# Nanobody replacements against acylphosphatase

The target is acylphosphatase from Betaproteobacteria.

Target sequence: MATSERVCRHLSIHGRVQGVWYRESMRQFAESRAITGWVRNRMDGSVEAMVQGAPEAVEAIIRWAHRGPEAAQVDRVDVSAGDGDFPTFEKRTTG

Starting nanobody, numbered sequentially along the chain: QVQLVETGGGSVQAGDSLTLSCAASERISSIFTMGWYRQVPGKEREPVAALFIRTGSRNYADSVEGRFTISRDNAKNTMYLRMSSLKPEDTAVYYCAALVEESDDFFYAYWGQGTQVTVSS

The predicted pose of the binder on its target:
């Protein structure tokens, strides 16, 4: 059995994903699954996130991210390896 | 299959109050969010208010902050939008919606049919 049970993934989320409360919805999902990291709006209209937690929880938030909140139209979620150690899940300012 | 039914729409004067209700046809055990959205013909549907079930957080569009209040009656499986100090620009079809996590880790949005709110100056 592996001693590490946490993974970290970077998400780049494209579509009609700003102005639909994507960040707050992700934060609520993250809190419900003990996921840490951050989420922010990007200047190009996309949403960027870092998600860290148990492998199953990270898989679940990625699956949720492909749907997003009710009014979102998510076209693509680019997933890559993440980096960092995050004590909480925060909404960050636009960058 | 869940059905959402909005009631409470109508025509009112600027400055009046109106309360919308959204009743679900059956108990939903895996609701992630419930919310209100509105649409003016020819424009995109926009978020108005949301209730995030697991955290209890409420969010409002800037244009309605301080005037609208979202709430839920768990016993009646009903969500409400109390709208006060209504303005002509609040005129729209109002939709309730729920984001539900299905048993296979799919997330579906369920939408009501919409109810018209018309605010005359």
């Amino acid at each position: 059995m592996a001693t590490s049970e946490r993974v970290c993934r970077h998400l780049s989320i494209h579509g009609r994903v700003q102005g639909v409360w994507y960040r707050e919805s992700m934060r609520q999902f993250a809190e419900s699954r003990a996921i840490t990291g951050w989420v922010r709006n990007r200047m190009d209209g996309s949403v960027e996130a870092m998600v860290q937690g148990a492998p199953e929880a990270v898989e679940a938030i990625i699956r949720w991210a492909h749907r997003g909140p009710e009014a979102a139209q998510v076209d693509r979620v680019d997933v890559s390896a993440g980096d960092g150690d995050f004590p909480t899940f925060e909404k960050r300012t636009t960058g | 299959q869940v059905q959402l039914v909005e009631t409470g729409g109508g025509s009112v004067q600027a400055g009046d109050s109106l309360t919308l209700s959204c009743a679900a046809s059956e108990r939903i055990s895996s609701i992630f969010t419930m919310g209100w959205y509105r649409q003016v013909p020819g424009k995109e549907r926009e978020p108005v208010a949301a209730l995030f079930i697991r955290t209890g957080s409420r969010n409002y569009a800037d244009s309605v902050e301080g005037r609208f209040t979202i709430s839920r009656d768990n016993a009646k499986n009903t969500m409400y939008l109390r709208m006060s100090s209504l303005k002509p620009e609040d005129t729209a079809v109002y939709y309730c919606a729920a984001l539900v996590e299905e048993s296979d880790d799919f997330f579906y949005a369920y939408w009501g049919q919409g109810t018209q709110v018309t605010v005359s100056s």

None of these binders has been made or assayed, so every structure and binding effect is a prediction.

Step 1. Would Phe52Ser in the binder's CDR2 be predicted to mature affinity? Result: No, predicted affinity erodes sharply. In the template (the best design so far, here the starting one), Phe52 rests against the target's helical Glu24, Ser25 and Gln28. With serine, the binder cannot be placed reliably, probably because so small a side chain leaves that surface uncovered. The template is unchanged.

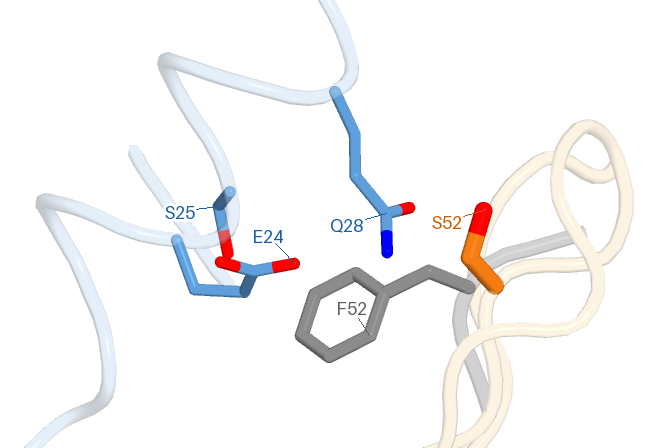
Phe52Ser laid onto the template's pose near target Glu24, Ser25 and Gln28, with the old side chain gray, the new one orange and target residues blue. Throughout, dashed lines are the polar contacts of just the one model drawn; the text counts only contacts that most of the models share.

Step 2. Would Thr33Gly/Ser57Arg/Ala109Ile be expected to hurt the binder's grip? Result: Yes, predicted binding weakens greatly. In the template, Thr33 (CDR1) hydrogen-bonds to the target's loop residue Glu70, Ala109 (CDR3) lies against that same glutamate, and Ser57 (CDR2) grazes target Gln28. The variant has no dependable binding mode and is dropped. A lost hydroxyl or crowding around Glu70 could be responsible, but no single replacement can be blamed.

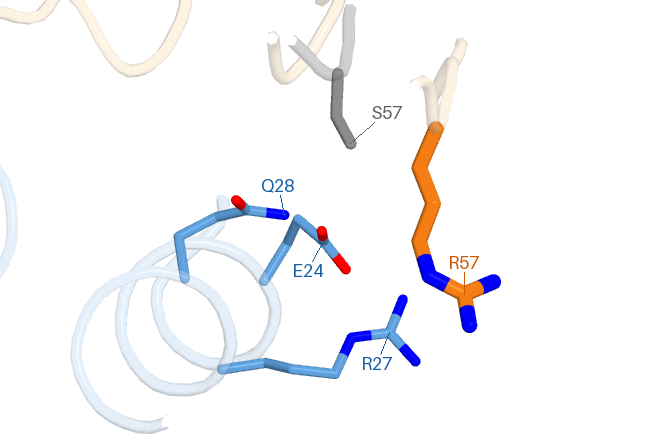
Ser57Arg with target Glu24, Arg27 and Gln28.

Step 3. What is the expected binding outcome of Phe107Pro relative to the template? Result: Likely much impaired. The binder's Phe107, in CDR3, nestles against target Phe29, Trp64 and Arg67, a largely aromatic patch on the helices. Proline removes the aromatic ring and restricts the backbone, and either effect might explain why the complex becomes uncertain. Phe107 stays.

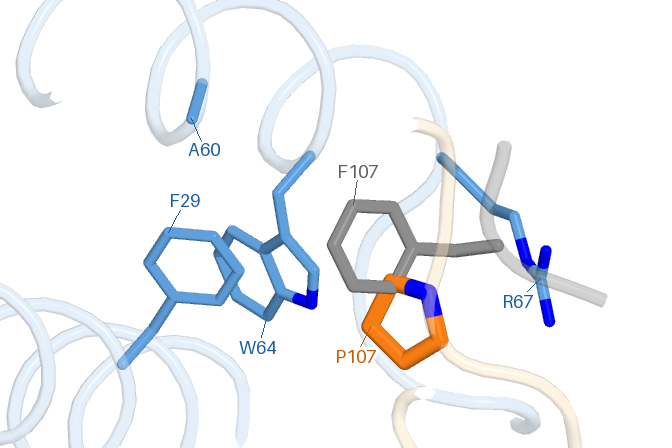
Phe107Pro with target Phe29, Ala60, Trp64 and Arg67.

Step 4. Is Phe52Arg predicted to be affinity-enhancing, affinity-reducing or neutral? Result: Strongly affinity-reducing in the prediction. Arginine is large and could in principle pair with target Glu24, yet no convincing complex emerges. Taken with the serine result, this suggests that the surface at target Glu24, Ser25 and Gln28 needs a flat, nonpolar side chain more than sheer size. Phe52 stays.

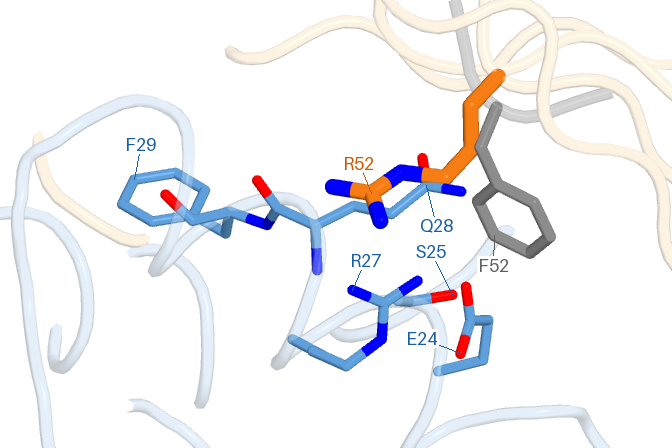
Phe52Arg laid onto the template's pose, with target Glu24, Ser25, Arg27, Gln28 and Phe29.

Step 5. Would Thr55Tyr/Leu99Ile/Phe107Leu count as affinity-maturing in the model? Result: No, modelled affinity falls steeply. In the template, Thr55 (CDR2) hydrogen-bonds to target Gln28, Leu99 (CDR3) meets target Glu70 through packing and a backbone hydrogen bond, and Phe107 covers the aromatic patch. The variant cannot be positioned with confidence and is discarded. Losing the ring at 107 would fit step 3, but the other replacements may matter as much.

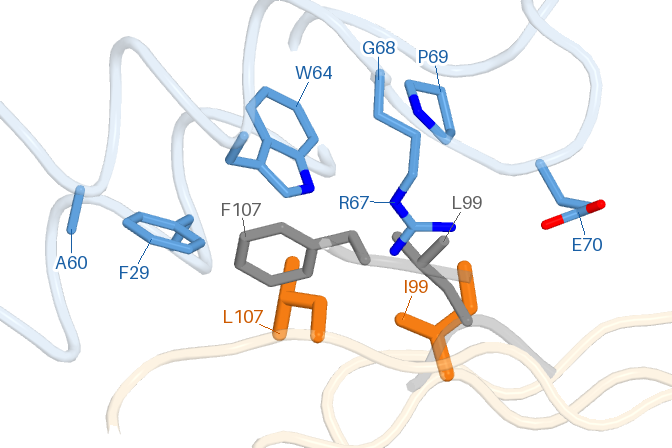
Phe107Leu and Leu99Ile with target Phe29, Trp64, Arg67 and Glu70 among the residues drawn.

Step 6. Is Arg54Tyr, in CDR2, expected to hurt the binder's grip? Result: No, predicted binding holds steady. Arg54 hydrogen-bonds to target Ser32 but sits near the like charge of target Arg33. Tyrosine removes that charge, still touches Ser32, and adds packing and a backbone hydrogen bond to target Gln28. Elsewhere, the binder's Phe32 and Thr33 gain hydrogen bonds to Gln28, while its Thr33 and framework Tyr37 lose theirs to target Glu70. The gains and losses appear to cancel, and the template is kept.

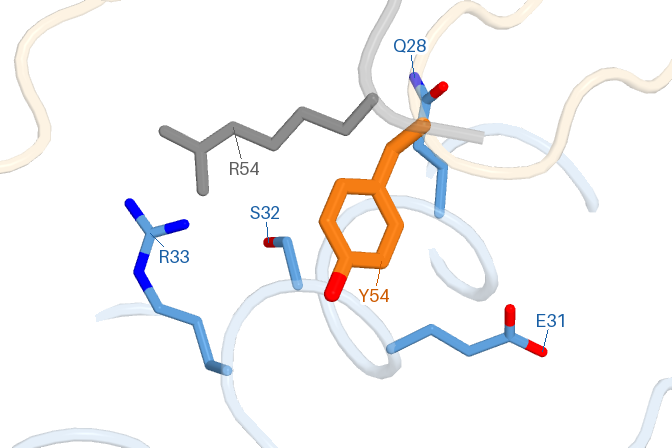
Arg54Tyr with target Gln28, Glu31, Ser32 and Arg33.

Step 7. How is Arg58Thr, in CDR2, expected to bind relative to the template? Result: Likely improved. Neither side chain makes a lasting contact with the target, and the only gain is distant, where the binder's Asp105 settles against target Ala60. The contacts do not explain the improvement well, so the effect may be indirect. This variant becomes the template.

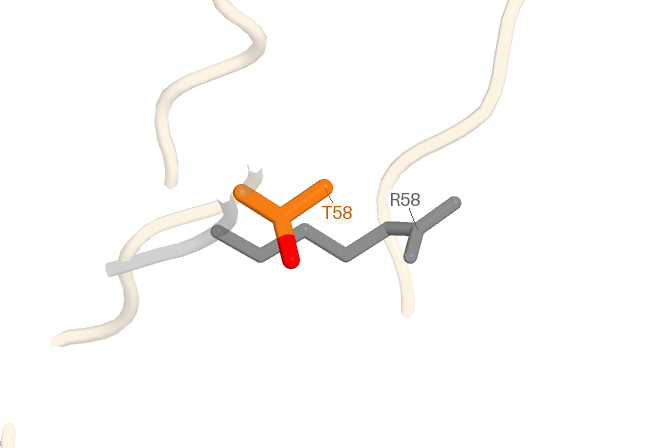
Arg58Thr, with no target residue near enough to draw.

Step 8. Would the model class Phe32Arg, in CDR1, as affinity-enhancing, affinity-reducing or neutral? Result: Affinity-reducing, by a large predicted margin. The binder's Phe32 lies against target Gln28 and Phe29, at the edge of the aromatic patch. With arginine, no reliable complex is found. A charged group probably suits this partly nonpolar site poorly, especially with target Arg33 nearby. Phe32 stays.

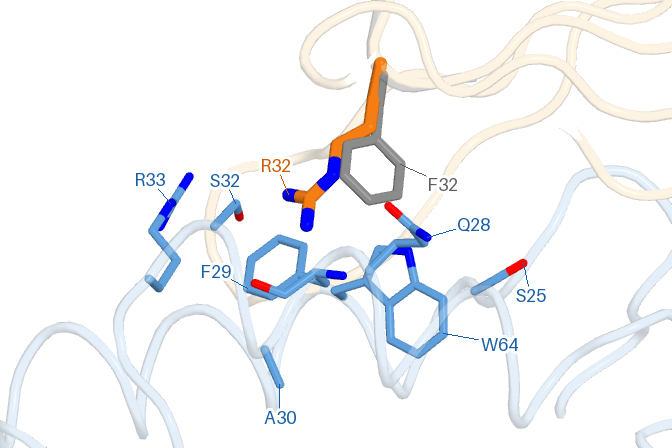
Phe32Arg laid onto the template's pose, with target Gln28, Phe29, Arg33 and Trp64 among the residues drawn.

Step 9. Would Thr33Ser be predicted to mature affinity? Result: Yes, predicted affinity rises. In the current template, the binder's Thr33 only brushes target Glu70, whereas serine hydrogen-bonds to it. The neighboring binder residue Phe32 also gains contact with target Ser25. Keeping the hydroxyl while shedding a methyl group plausibly allows a better approach to the carboxylate. Ser33 joins the template.

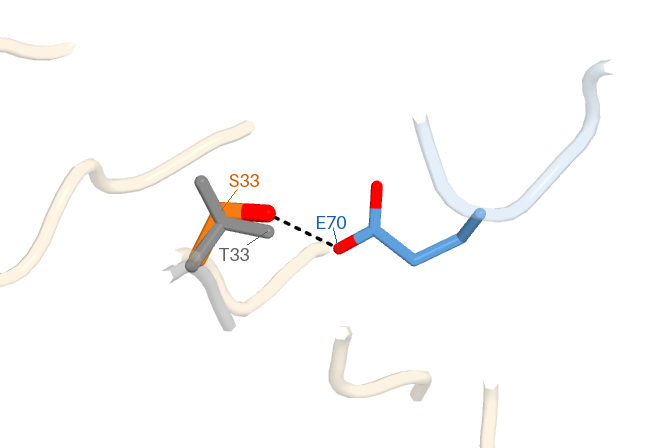
Thr33Ser with target Glu70.

Step 10. Is Phe52Gln expected to hurt the binder's grip? Result: Yes, predicted binding is far weaker. Phenylalanine's contacts with target Glu24, Ser25 and Gln28 give way to an uncertain arrangement. Small, charged and now neutral polar side chains all fare badly here, which suggests that the ring's broad face matters even though its target partners are polar. The template is unchanged.

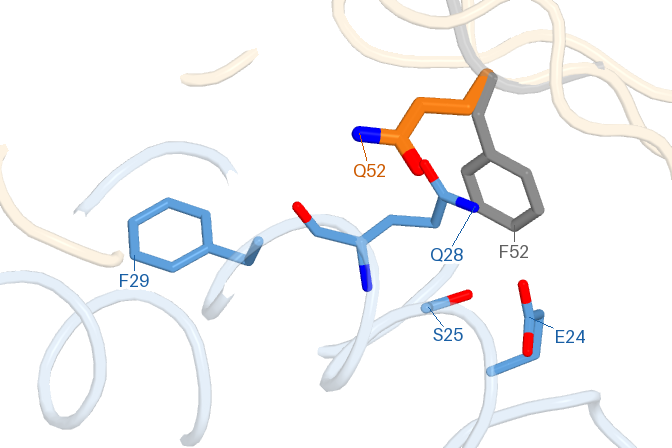
Phe52Gln laid onto the template's pose, with target Glu24, Ser25, Gln28 and Phe29.

Step 11. What binding outcome is expected for Asn59Arg, in CDR2, relative to the template? Result: Likely comparable. Arginine preserves asparagine's contact with the target's loop residue Trp21 and adds a salt bridge to target Glu24, while the binder's Arg54 gains one to target Glu31. However, Arg59 also approaches the positive charge of target Lys91. That repulsion, and the cost of pulling charges from water, may offset the gains. Asn59 stays.

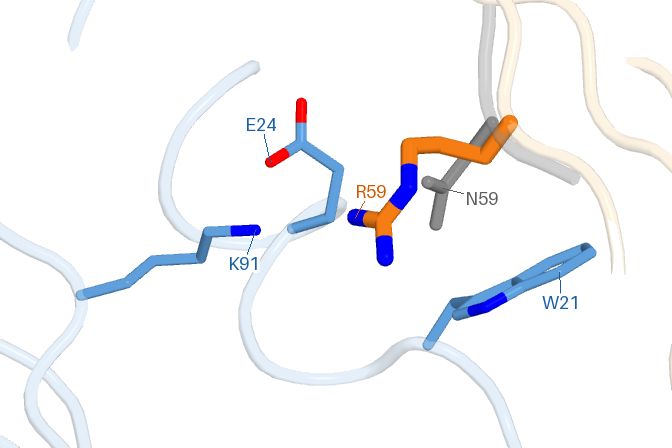
Asn59Arg with target Trp21, Glu24 and Lys91.

Step 12. Is Asp104Gly, in CDR3, predicted to enhance affinity, reduce it or be neutral? Result: Affinity-enhancing in the prediction. The aspartate only skims target Arg63, and glycine has no persistent target contact. Elsewhere, the binder's Phe32 gains target Trp64, its Asn59 shifts from target Trp21 to Glu24, and its Arg54 nears target Arg33. Removing a little-used charge may help the loop settle, though the contacts offer no direct explanation. Gly104 is carried forward.

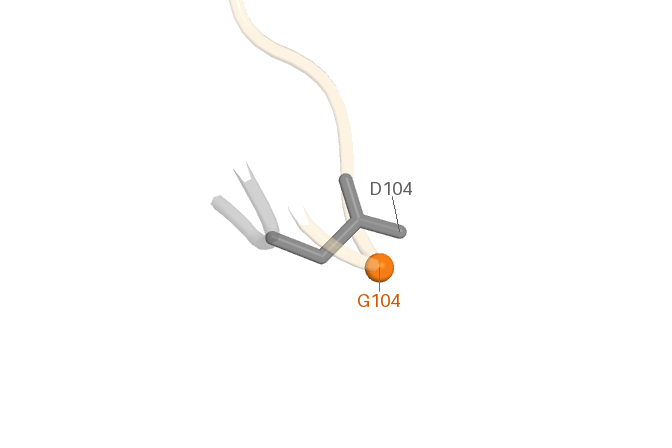
Asp104Gly, with no target residue close enough to show.

Step 13. Would Ser33Lys be considered affinity-maturing in the model? Result: No, modelled affinity erodes. Lysine trades serine's hydrogen bond for packing and a salt bridge with target Glu70, and the binder's Asn59 loses touch with target Glu24. The charges are complementary, but the long side chain probably fits poorly among the binder residues already surrounding Glu70. Ser33 stays.

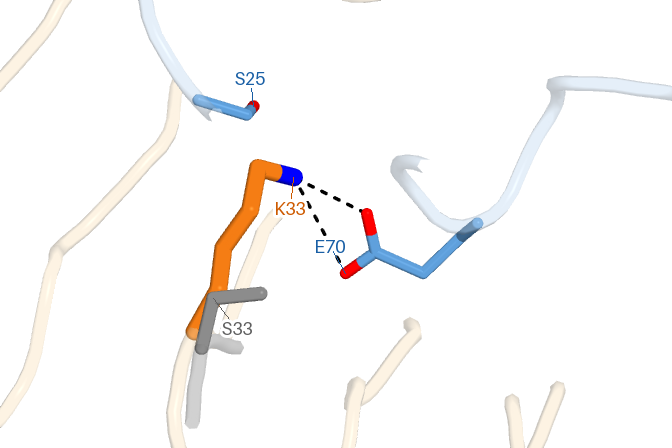
Ser33Lys with target Ser25 and Glu70.

Step 14. Would Asp105Glu, in CDR3, be expected to hurt the binder's grip? Result: No, predicted binding should hold steady. Asp105 makes only slight contact with target Arg63 in this template. In the variant, both Glu105 and the adjacent Gly104 form backbone hydrogen bonds with that arginine. Such bonds may add little if water can readily replace them. The template is kept.

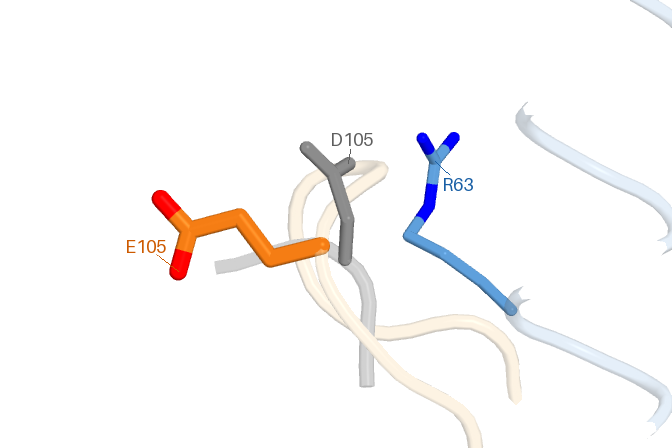
Asp105Glu with target Arg63.

Step 15. How is Ser33Leu expected to bind relative to the template? Result: Likely severely impaired. Leucine cannot supply serine's hydrogen bond to target Glu70, and the binder no longer finds a trustworthy placement. Leucine brings nonpolar bulk to a charged group, while lysine at least offers an opposite charge, which may explain its milder penalty. A small hydroxyl side chain seems the best match, and Ser33 stays.

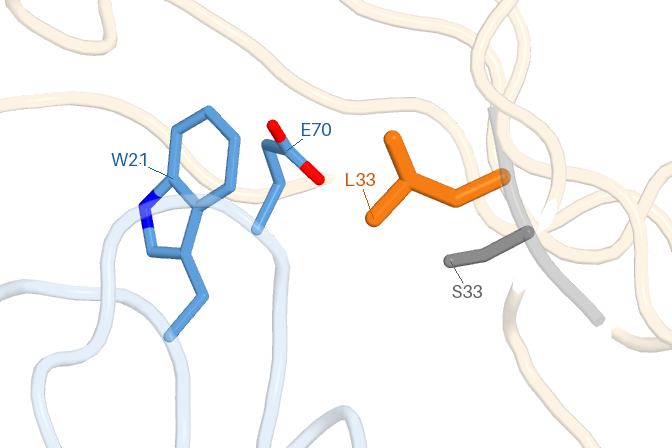
Ser33Leu with target Trp21 and Glu70.

Step 16. Would the model class Met34Lys, in CDR1, as affinity-enhancing, affinity-reducing or neutral? Result: Neutral for predicted affinity. Methionine and lysine alike make only glancing contact with target Glu70, and no salt bridge appears. The new charge is presumably not positioned to engage the carboxylate. Met34 stays.

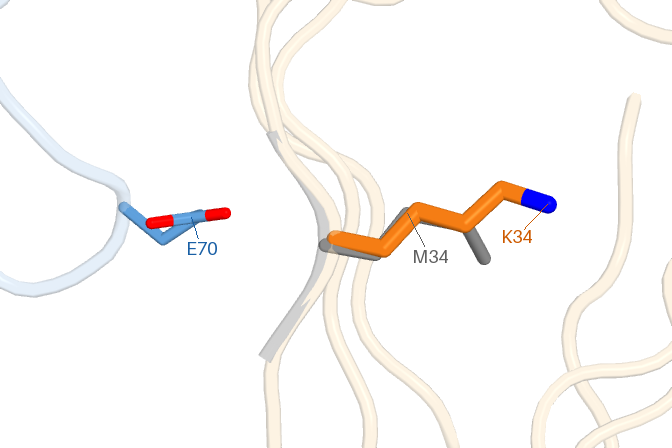
Met34Lys with target Glu70.

Step 17. Would Arg54Ser/Ser57Phe/Asp105Asn be predicted to mature affinity? Result: Yes, predicted affinity improves. Ser54 gives up most of arginine's contact with target Ser32 but removes the like charge beside target Arg33. Where Ser57 grazed target Gln28, Phe57 lies across both Gln28 and Glu24, while the binder's Phe52 and Asn59 lose contact with Glu24. Asn105 rests against target Ala60 and Arg63, where aspartate made little contact. Fuller packing and less repulsion could both help, but no replacement is tested alone. All three enter the template.

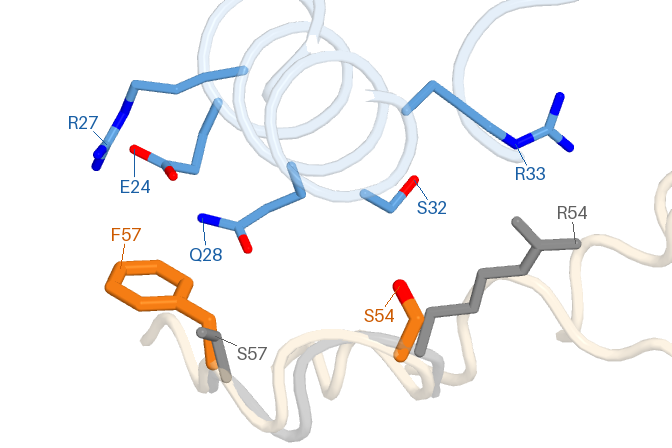
Ser57Phe and Arg54Ser with target Glu24, Arg27, Gln28, Ser32 and Arg33.

Step 18. Is Gly104His expected to hurt the binder's grip? Result: No, predicted binding stays about level. Glycine at most brushes target Arg63, and histidine makes no sustained contact. This tolerance suggests that the gain in step 12 owes more to removing aspartate than to glycine's flexibility. The template is unchanged.

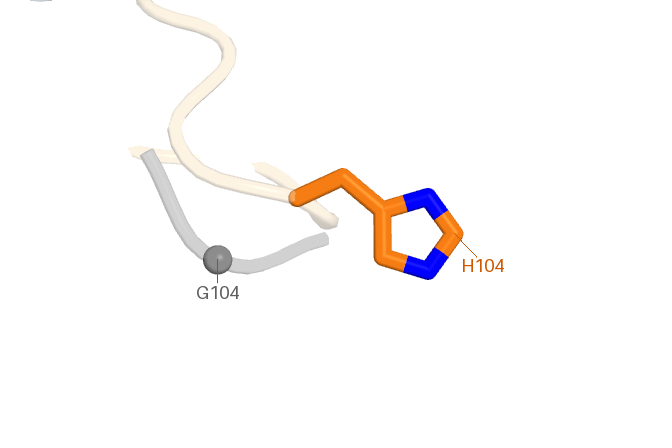
Gly104His, with no target residue within drawing range.

The best design overall is the template from step 17, carrying Thr33Ser/Arg54Ser/Ser57Phe/Arg58Thr/Asp104Gly/Asp105Asn. It is predicted to bind far better than the starting nanobody, and its interface is modelled with confidence.

Final sequence: QVQLVETGGGSVQAGDSLTLSCAASERISSIFSMGWYRQVPGKEREPVAALFISTGFTNYADSVEGRFTISRDNAKNTMYLRMSSLKPEDTAVYYCAALVEESGNFFYAYWGQGTQVTVSS

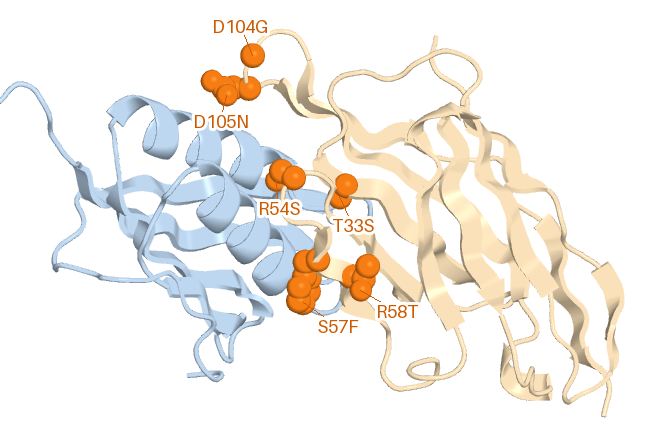
The whole final complex, with the target pale blue, the binder pale orange and side chains that differ from the start as orange spheres.

Against this target, the predictions favor aromatic side chains on the helices. The binder's Phe32 and Phe107 cover target Phe29 and Trp64, while its Phe52 covers target Ser25 and Gln28. Beside them, the binder's Thr55 hydrogen-bonds to Gln28 and its Phe57 spans Glu24 and Gln28, though Phe57's benefit is seen only in combination.

At target Glu70, the predictions favor a small hydrogen-bond donor at binder position 33, with serine the best tried. The binder's Tyr37 and Leu99 backbone also hydrogen-bond to this glutamate, and its Ala97, Ala109 and Trp111 enclose it. The binder's Pro47, Ala50 and Asn59 meet target Trp21, and its Glu44 and Glu101 form salt bridges with target Arg16 and Arg33, respectively. At the binder's margins, the predictions prefer threonine to arginine at 58 and the removal of aspartate at 104.

The predictions argue against polar or charged replacements for Phe52, arginine at binder position 32, proline at 107 and bulky side chains at 33. They also give little reason to chase extra salt bridges, since those made by Lys33 and Arg59 bring no predicted gain.